The target is a NiFe-hydrogenase maturation factor from Methanonatronarchaeaceae. Its site spans a helical surface, where hydrophobic side chains lie among charged, mostly acidic ones, and a neighbouring group of loops.

Target sequence: MTNTAIIGLGNLLLGDEGLGIKAVQELTEEAPDNVSVIDGGTPGFRLLNSFEEYEKVIIIDAVKMQKEKGDIVEFKVNKAPDIEKLSLSAHDIDFLDALAVGEEMEILPEIKVYGIEIGKVDRTNYTMELSKEIKEKLPKLIEKVLSEVKNESNPQKTHNN

The starting minibinder has 90 residues and meets the site with two helices: SEEDEEEKKKEKKKIVRRLFKMADNPKQSISERIKKVQLMAIELQKKLEEGGSKEEEEIMEELEEIDEDLEEFYEEIHELLLKKIMKVLQ

All structures and outcomes here are computed rather than measured, and real binding may differ. Each design is compared with the working design, the best so far. Substitutions are always in the binder.

On binder helix 1, K13 lies against target M105 and hydrogen-bonds to its backbone. On helix 2, L82 touches target F45 and D97. Would K13N/L82F be predicted to bind less well than the starting design? No, it should bind better. Asparagine keeps both interactions with M105, while phenylalanine keeps leucine's partners and also reaches target A100 and V101. The larger ring probably covers this hydrophobic patch more fully, though the gain belongs to the pair. Both substitutions enter the working design.

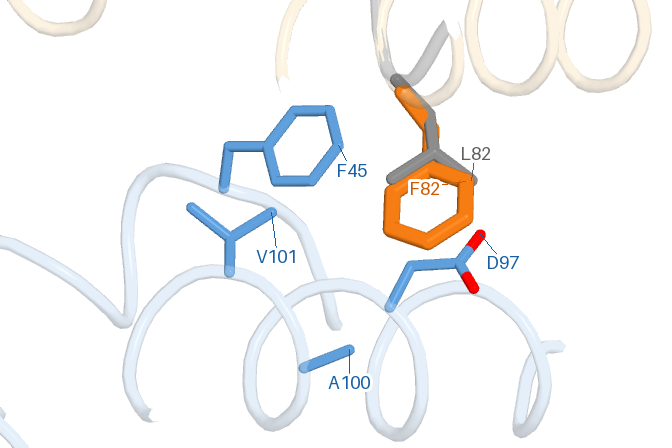
L82F beside target F45, D97, A100 and V101, with the old side chain gray, the new one orange and target residues blue. Throughout, dashed lines are the polar contacts of just the one model drawn; the discussion ignores those that don't recur across predictions.

Binder N13 now holds the backbone hydrogen bond to target M105, while binder E68 has no regular partner. Would predicted binding be better or worse after N13T/E68Y? Much worse. The binder can no longer be placed reliably on the target. Threonine may be too short for the hydrogen bond, but the tyrosine could also be responsible.

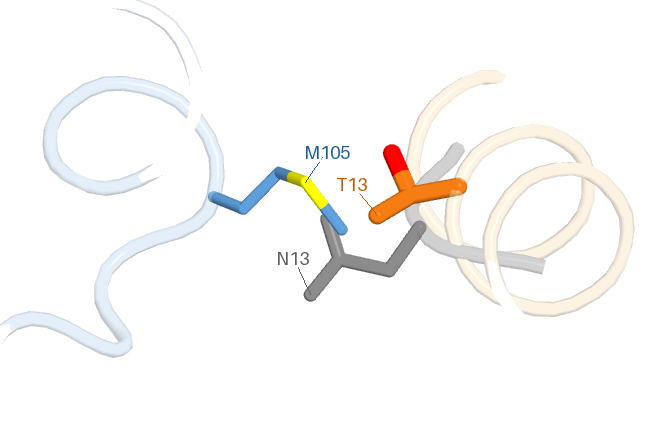
N13T beside target M105.

Binder A41 rests against target Y126 in the loops, and binder I85 against target F45 and V101. Is it true that A41L/I85V would impair recognition? True, predicted recognition suffers badly. No dependable complex emerges, so the reasons are guesses: leucine may crowd Y126, and valine may leave a gap over the hydrophobic patch.

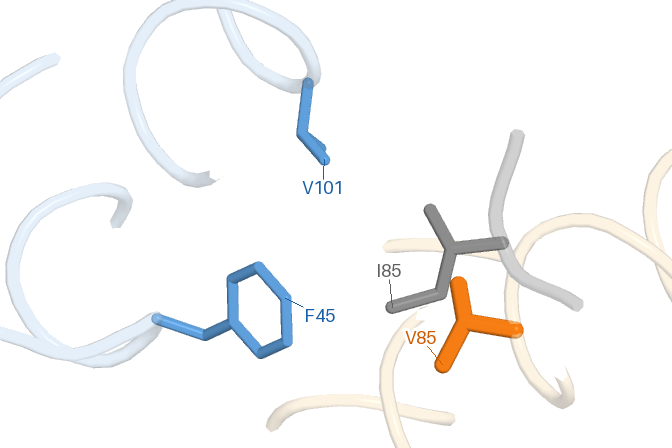
I85V overlaid on the earlier design's pose, with target F45 and V101.

Next to A41 and its contact with target Y126, binder I42 touches target L13, Y126 and T127. What does A41Y/I42M do to affinity? It lowers predicted affinity sharply. The binder shifts, its Y41 only grazing Y126 and its M42 meeting target M128 instead. Binder K35 loses target L13, binder Q38 loses target L14, and binder E75 moves away from target D94. The loops may leave too little room for these side chains in the original orientation.

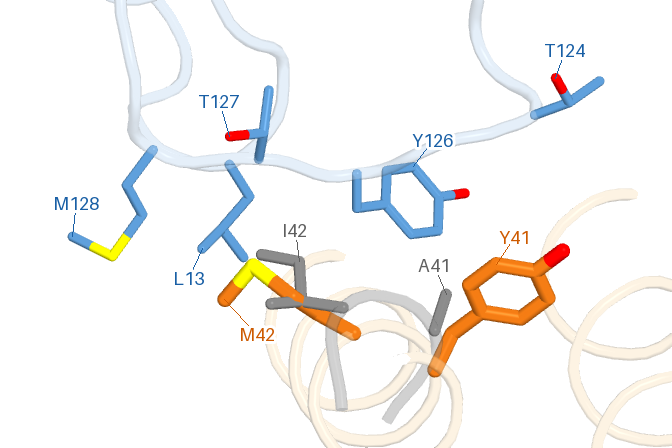
A41Y/I42M with target L13, T124, Y126, T127 and M128.

Binder D24 forms a salt bridge with target R46, and binder I42 sits among target L13, Y126 and T127. With D24T/I42V, would the binder hold on more firmly? No, it is expected to hold far less firmly, and its position becomes uncertain. Threonine removes the charge and valine trims the hydrophobic surface, so either loss could matter.

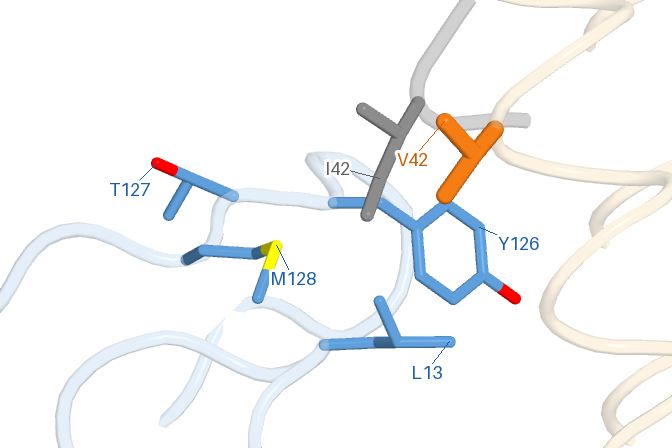
I42V with target L13, Y126, T127 and M128.

Binder Q38 hydrogen-bonds to target N11 and touches target L13, L14 and Y126. Binder F82 covers the patch around target F45 and V101. Would Q38E/F82A bind less well than the working design? Yes, far less well in the prediction, which finds no convincing arrangement. Alanine presumably uncovers the patch, while glutamate puts a charge in a close-packed spot and cannot donate hydrogen bonds as an amide does.

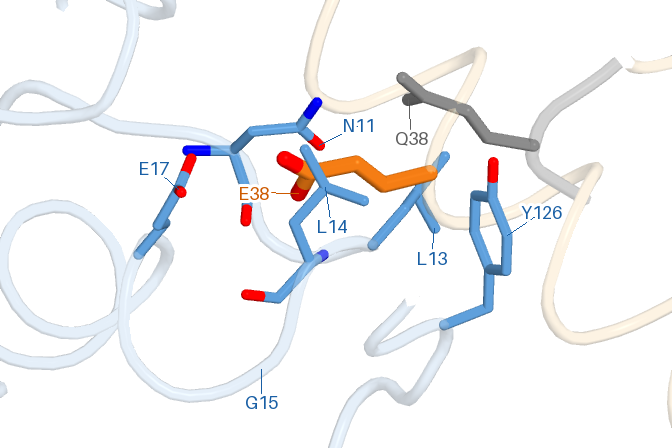
Q38E overlaid on the earlier design's pose, with target N11, L13, L14 and Y126.

Binder E71 just brushes target H91, while binder L89 leans on target E104 and M105. Would binding be better or worse after E71L/L89N? Much worse, as modelled, with no clear placement to inspect. Polar asparagine is plausibly a poor replacement for leucine against methionine, although its effect is not isolated.

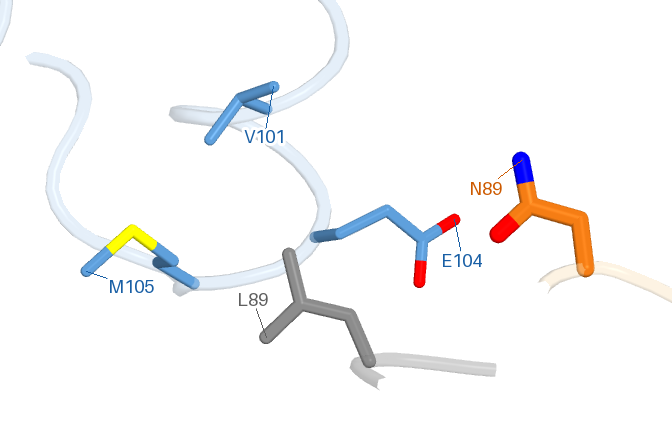
L89N overlaid on the earlier design's pose, with target V101, E104 and M105.

Binder K35 touches target L13, and binder M60 touches target Y126. Is it true that K35D/M60F would impair recognition? Not true; recognition is predicted to improve. Both new residues keep those partners, and binder Q45 gains a hydrogen bond to the backbone of Y126. An aromatic ring may fit the tyrosine better and settle the binder against the loop, but the aspartate may contribute too. Both substitutions join the working design.

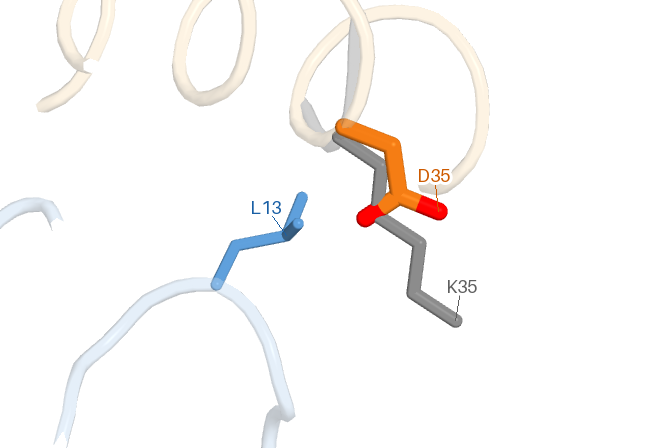
K35D beside target L13.

Binder E64 also flanks target Y126, whereas binder L80 makes no lasting contact. What does E64Q/L80K do to affinity? Computed affinity falls steeply. Glutamine still touches Y126, and lysine finds no partner. Binder E71 gains a salt bridge with target R123, while binder E75 loses a hydrogen bond to target H91. These contacts do not explain so large a drop.

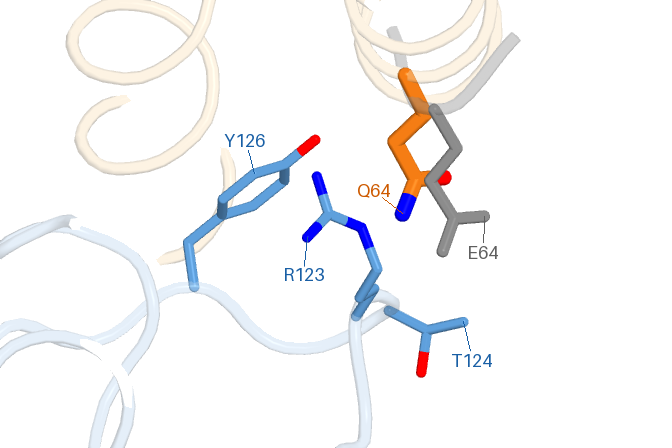
E64Q with target R123, T124 and Y126.

Binder K27 only skims target F45, and binder E49 has no consistent contact. With K27Q/E49K, would the binder hold on more firmly? No, its predicted grip is about the same. Neither new residue engages the target, though binder D24 now also rests against target R46. Both positions seem peripheral, and the working design stays unchanged.

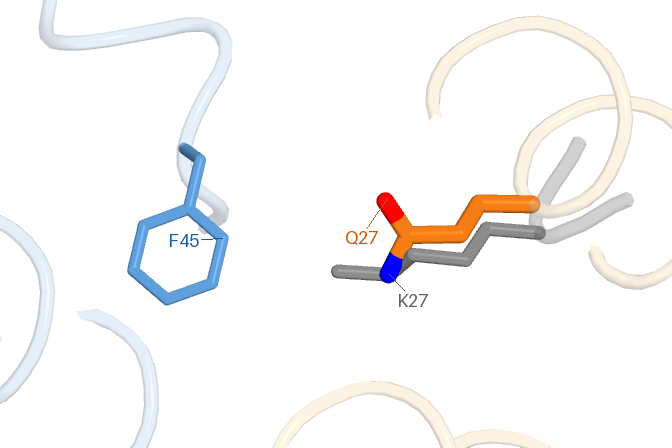
K27Q beside target F45.

Binder Q38 hydrogen-bonds to target N11, and binder Q45 to the backbone of target Y126. Would Q38L/Q45N bind less well than the working design? Yes, it is predicted to bind far less well, and the complex is poorly defined. Leucine has no polar group and asparagine has a shorter reach, so both hydrogen bonds may be lost.

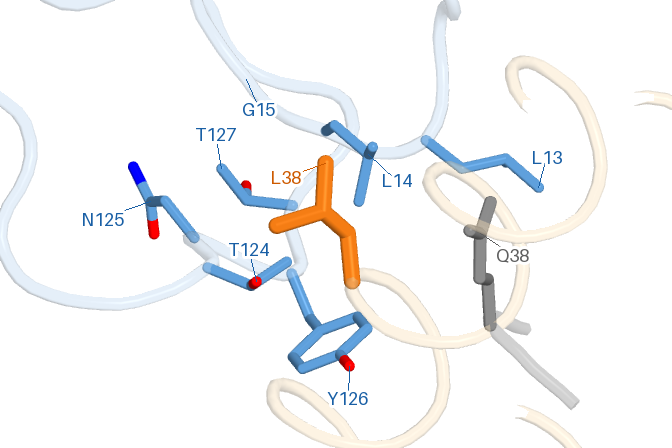
Q38L overlaid on the earlier design's pose, with target L13, L14, Y126 and T127.

Binder D24 pairs with the charge of target R46, which binder Q28 touches lightly. Would binding be better or worse after D24Q/Q28D? Much worse, by prediction. Binder Q24 touches R46 without a salt bridge, and binder D28 makes no stable contact. Binder E75 also loses its hydrogen bond to target H91 and its proximity to target D94. An acid at position 28 apparently cannot stand in for the one at 24.

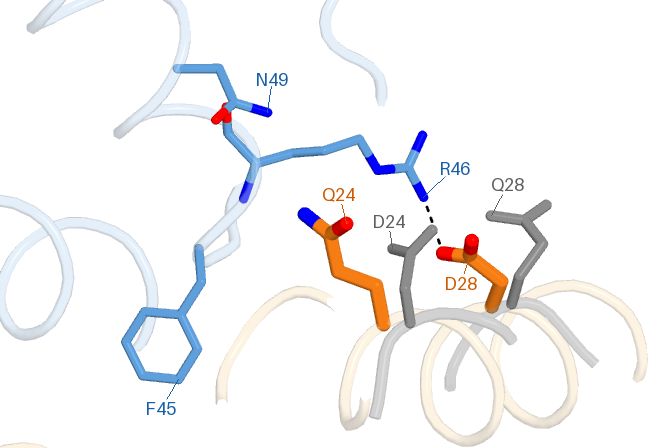
D24Q/Q28D with target F45, R46 and N49.

Binder Q38 and E64 both border target Y126, with Q38 also bonded to target N11. Is it true that Q38L/E64Q would impair recognition? True, modelled recognition is greatly impaired. Both new residues keep their packing partners, but leucine loses the hydrogen bond. Binder D35 bonds to N11 instead, and binder D24 and Q45 add packing against target R46 and Y126, respectively. Meanwhile binder I42 loses target T127, and binder D67 no longer packs against Y126. The rearranged fit may be poorer, though neither substitution is tested alone.

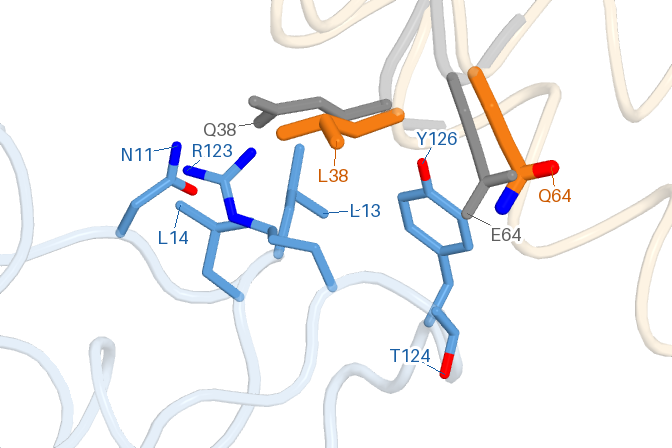
Q38L/E64Q with target N11, L13, L14, R123 and Y126.

Binder Q45 reaches the backbone of target Y126, and binder E79 sits near the like charge of target D97. What does Q45N/E79N do to affinity? It greatly lowers expected affinity and leaves the binding geometry unresolved. Removing a repulsion would ordinarily help, so suspicion falls on the shortened amide at 45. Both designs containing Q45N fare poorly, but each has another change.

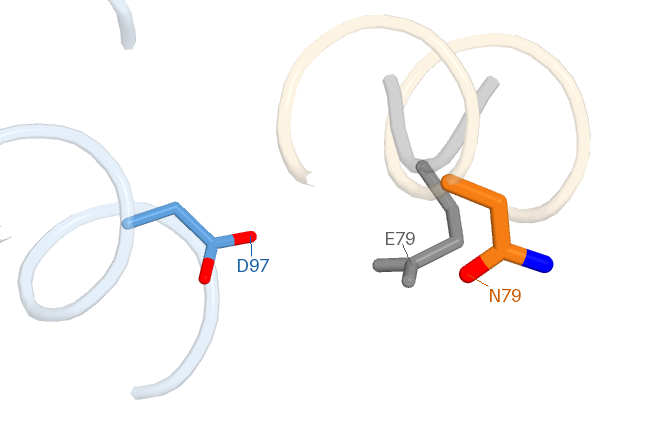
E79N overlaid on the earlier design's pose, with target D97.

Binder A41 and E64 meet target Y126 from different helices. With A41H/E64N, would the binder hold on more firmly? No, far less firmly according to the prediction, which gives no trustworthy contacts. Histidine, like leucine and tyrosine before it, may be too bulky at 41, and asparagine at 64 may fall short of Y126.

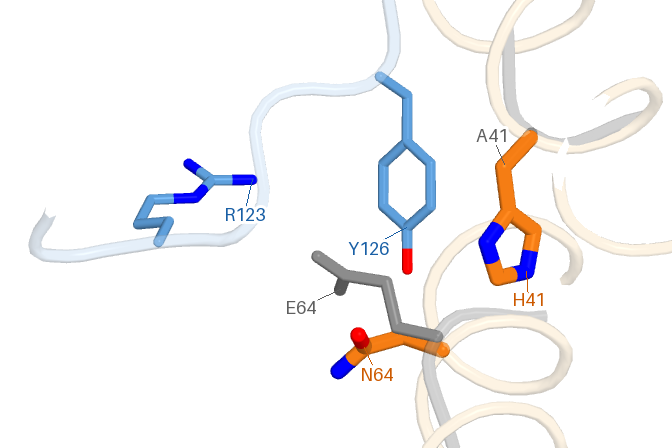
A41H/E64N overlaid on the earlier design's pose, with target R123 and Y126.

Binder D24 has its salt bridge to target R46, and binder L89 now touches target V101, E104 and M105. Would D24E/L89T bind less well than the working design? Yes, predicted binding is much weaker, with no well-supported orientation. Glutamate keeps the charge but may misplace it, while threonine offers less hydrophobic surface than leucine.

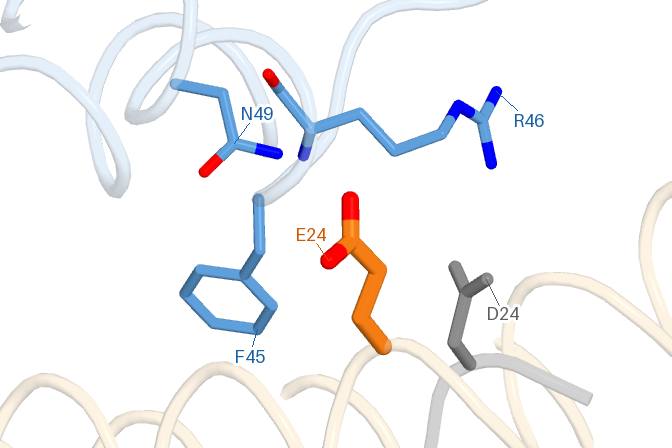
D24E with target F45, R46 and N49.

Binder N13 rests on target M105, and binder F82 spans target F45, D97, A100 and V101. Would binding be better or worse after N13F/F82A? Much worse, as computed, and the new contacts cannot be read reliably. Both designs containing F82A do badly, which fits a need for bulk there, although the ring at 13 might also interfere.

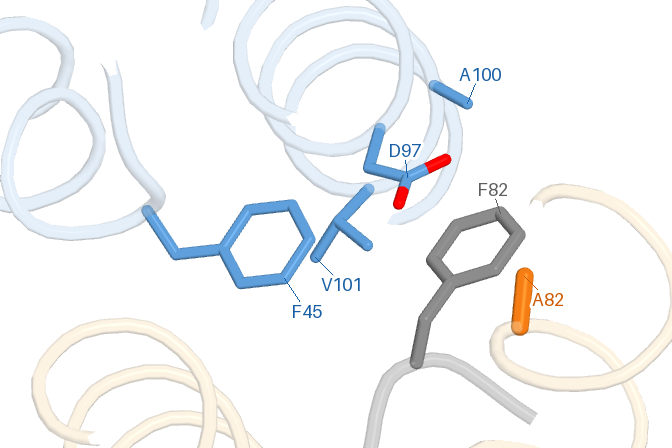
F82A with target F45, D97, A100 and V101.

The best design overall carries K13N/K35D/M60F/L82F. It is predicted to bind better than the start, with a confidently modelled interface.

Final sequence: SEEDEEEKKKEKNKIVRRLFKMADNPKQSISERIDKVQLMAIELQKKLEEGGSKEEEEIFEELEEIDEDLEEFYEEIHELLFKKIMKVLQ

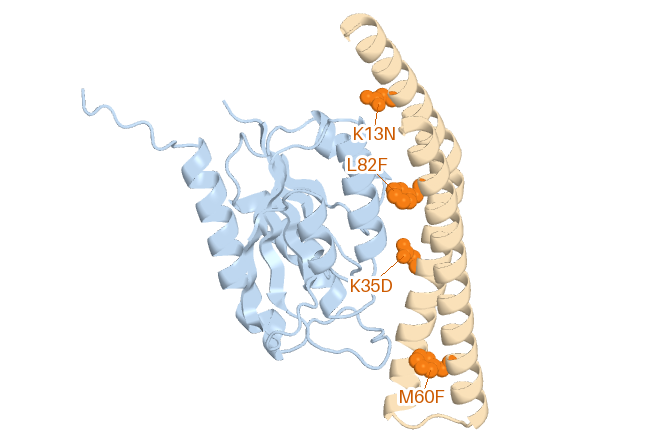
The final complex, with the target pale blue, the binder pale orange and the side chains that differ from the start as orange spheres.

On the target's helical surface, the predictions favor broad hydrophobic cover of F45, V101 and M105. Binder V16, F20, L81, F82, I85, M86 and L89 supply it, and designs with smaller residues at 82, 85 or 89 fare poorly. Around this patch, binder K9, R17 and D24 form salt bridges with target E106, E52 and R46, respectively, and binder H78 hydrogen-bonds to target D97.

At the loops, the predictions favor a close fit around target L13 and Y126. On the binder, that means small alanine at 41, isoleucine at 42, glutamate at 64, and glutamines at 38 and 45 to make hydrogen bonds. Phenylalanine at 60 is favored together with aspartate at 35, as is phenylalanine at 82 with asparagine at 13.

Because the substitutions come in pairs, each single-position preference is an inference. With that caution, the predictions argue against adding bulk at binder position 41, replacing the glutamines at 38 and 45, altering the aspartate at 24, or trimming the hydrophobic face of helix 2.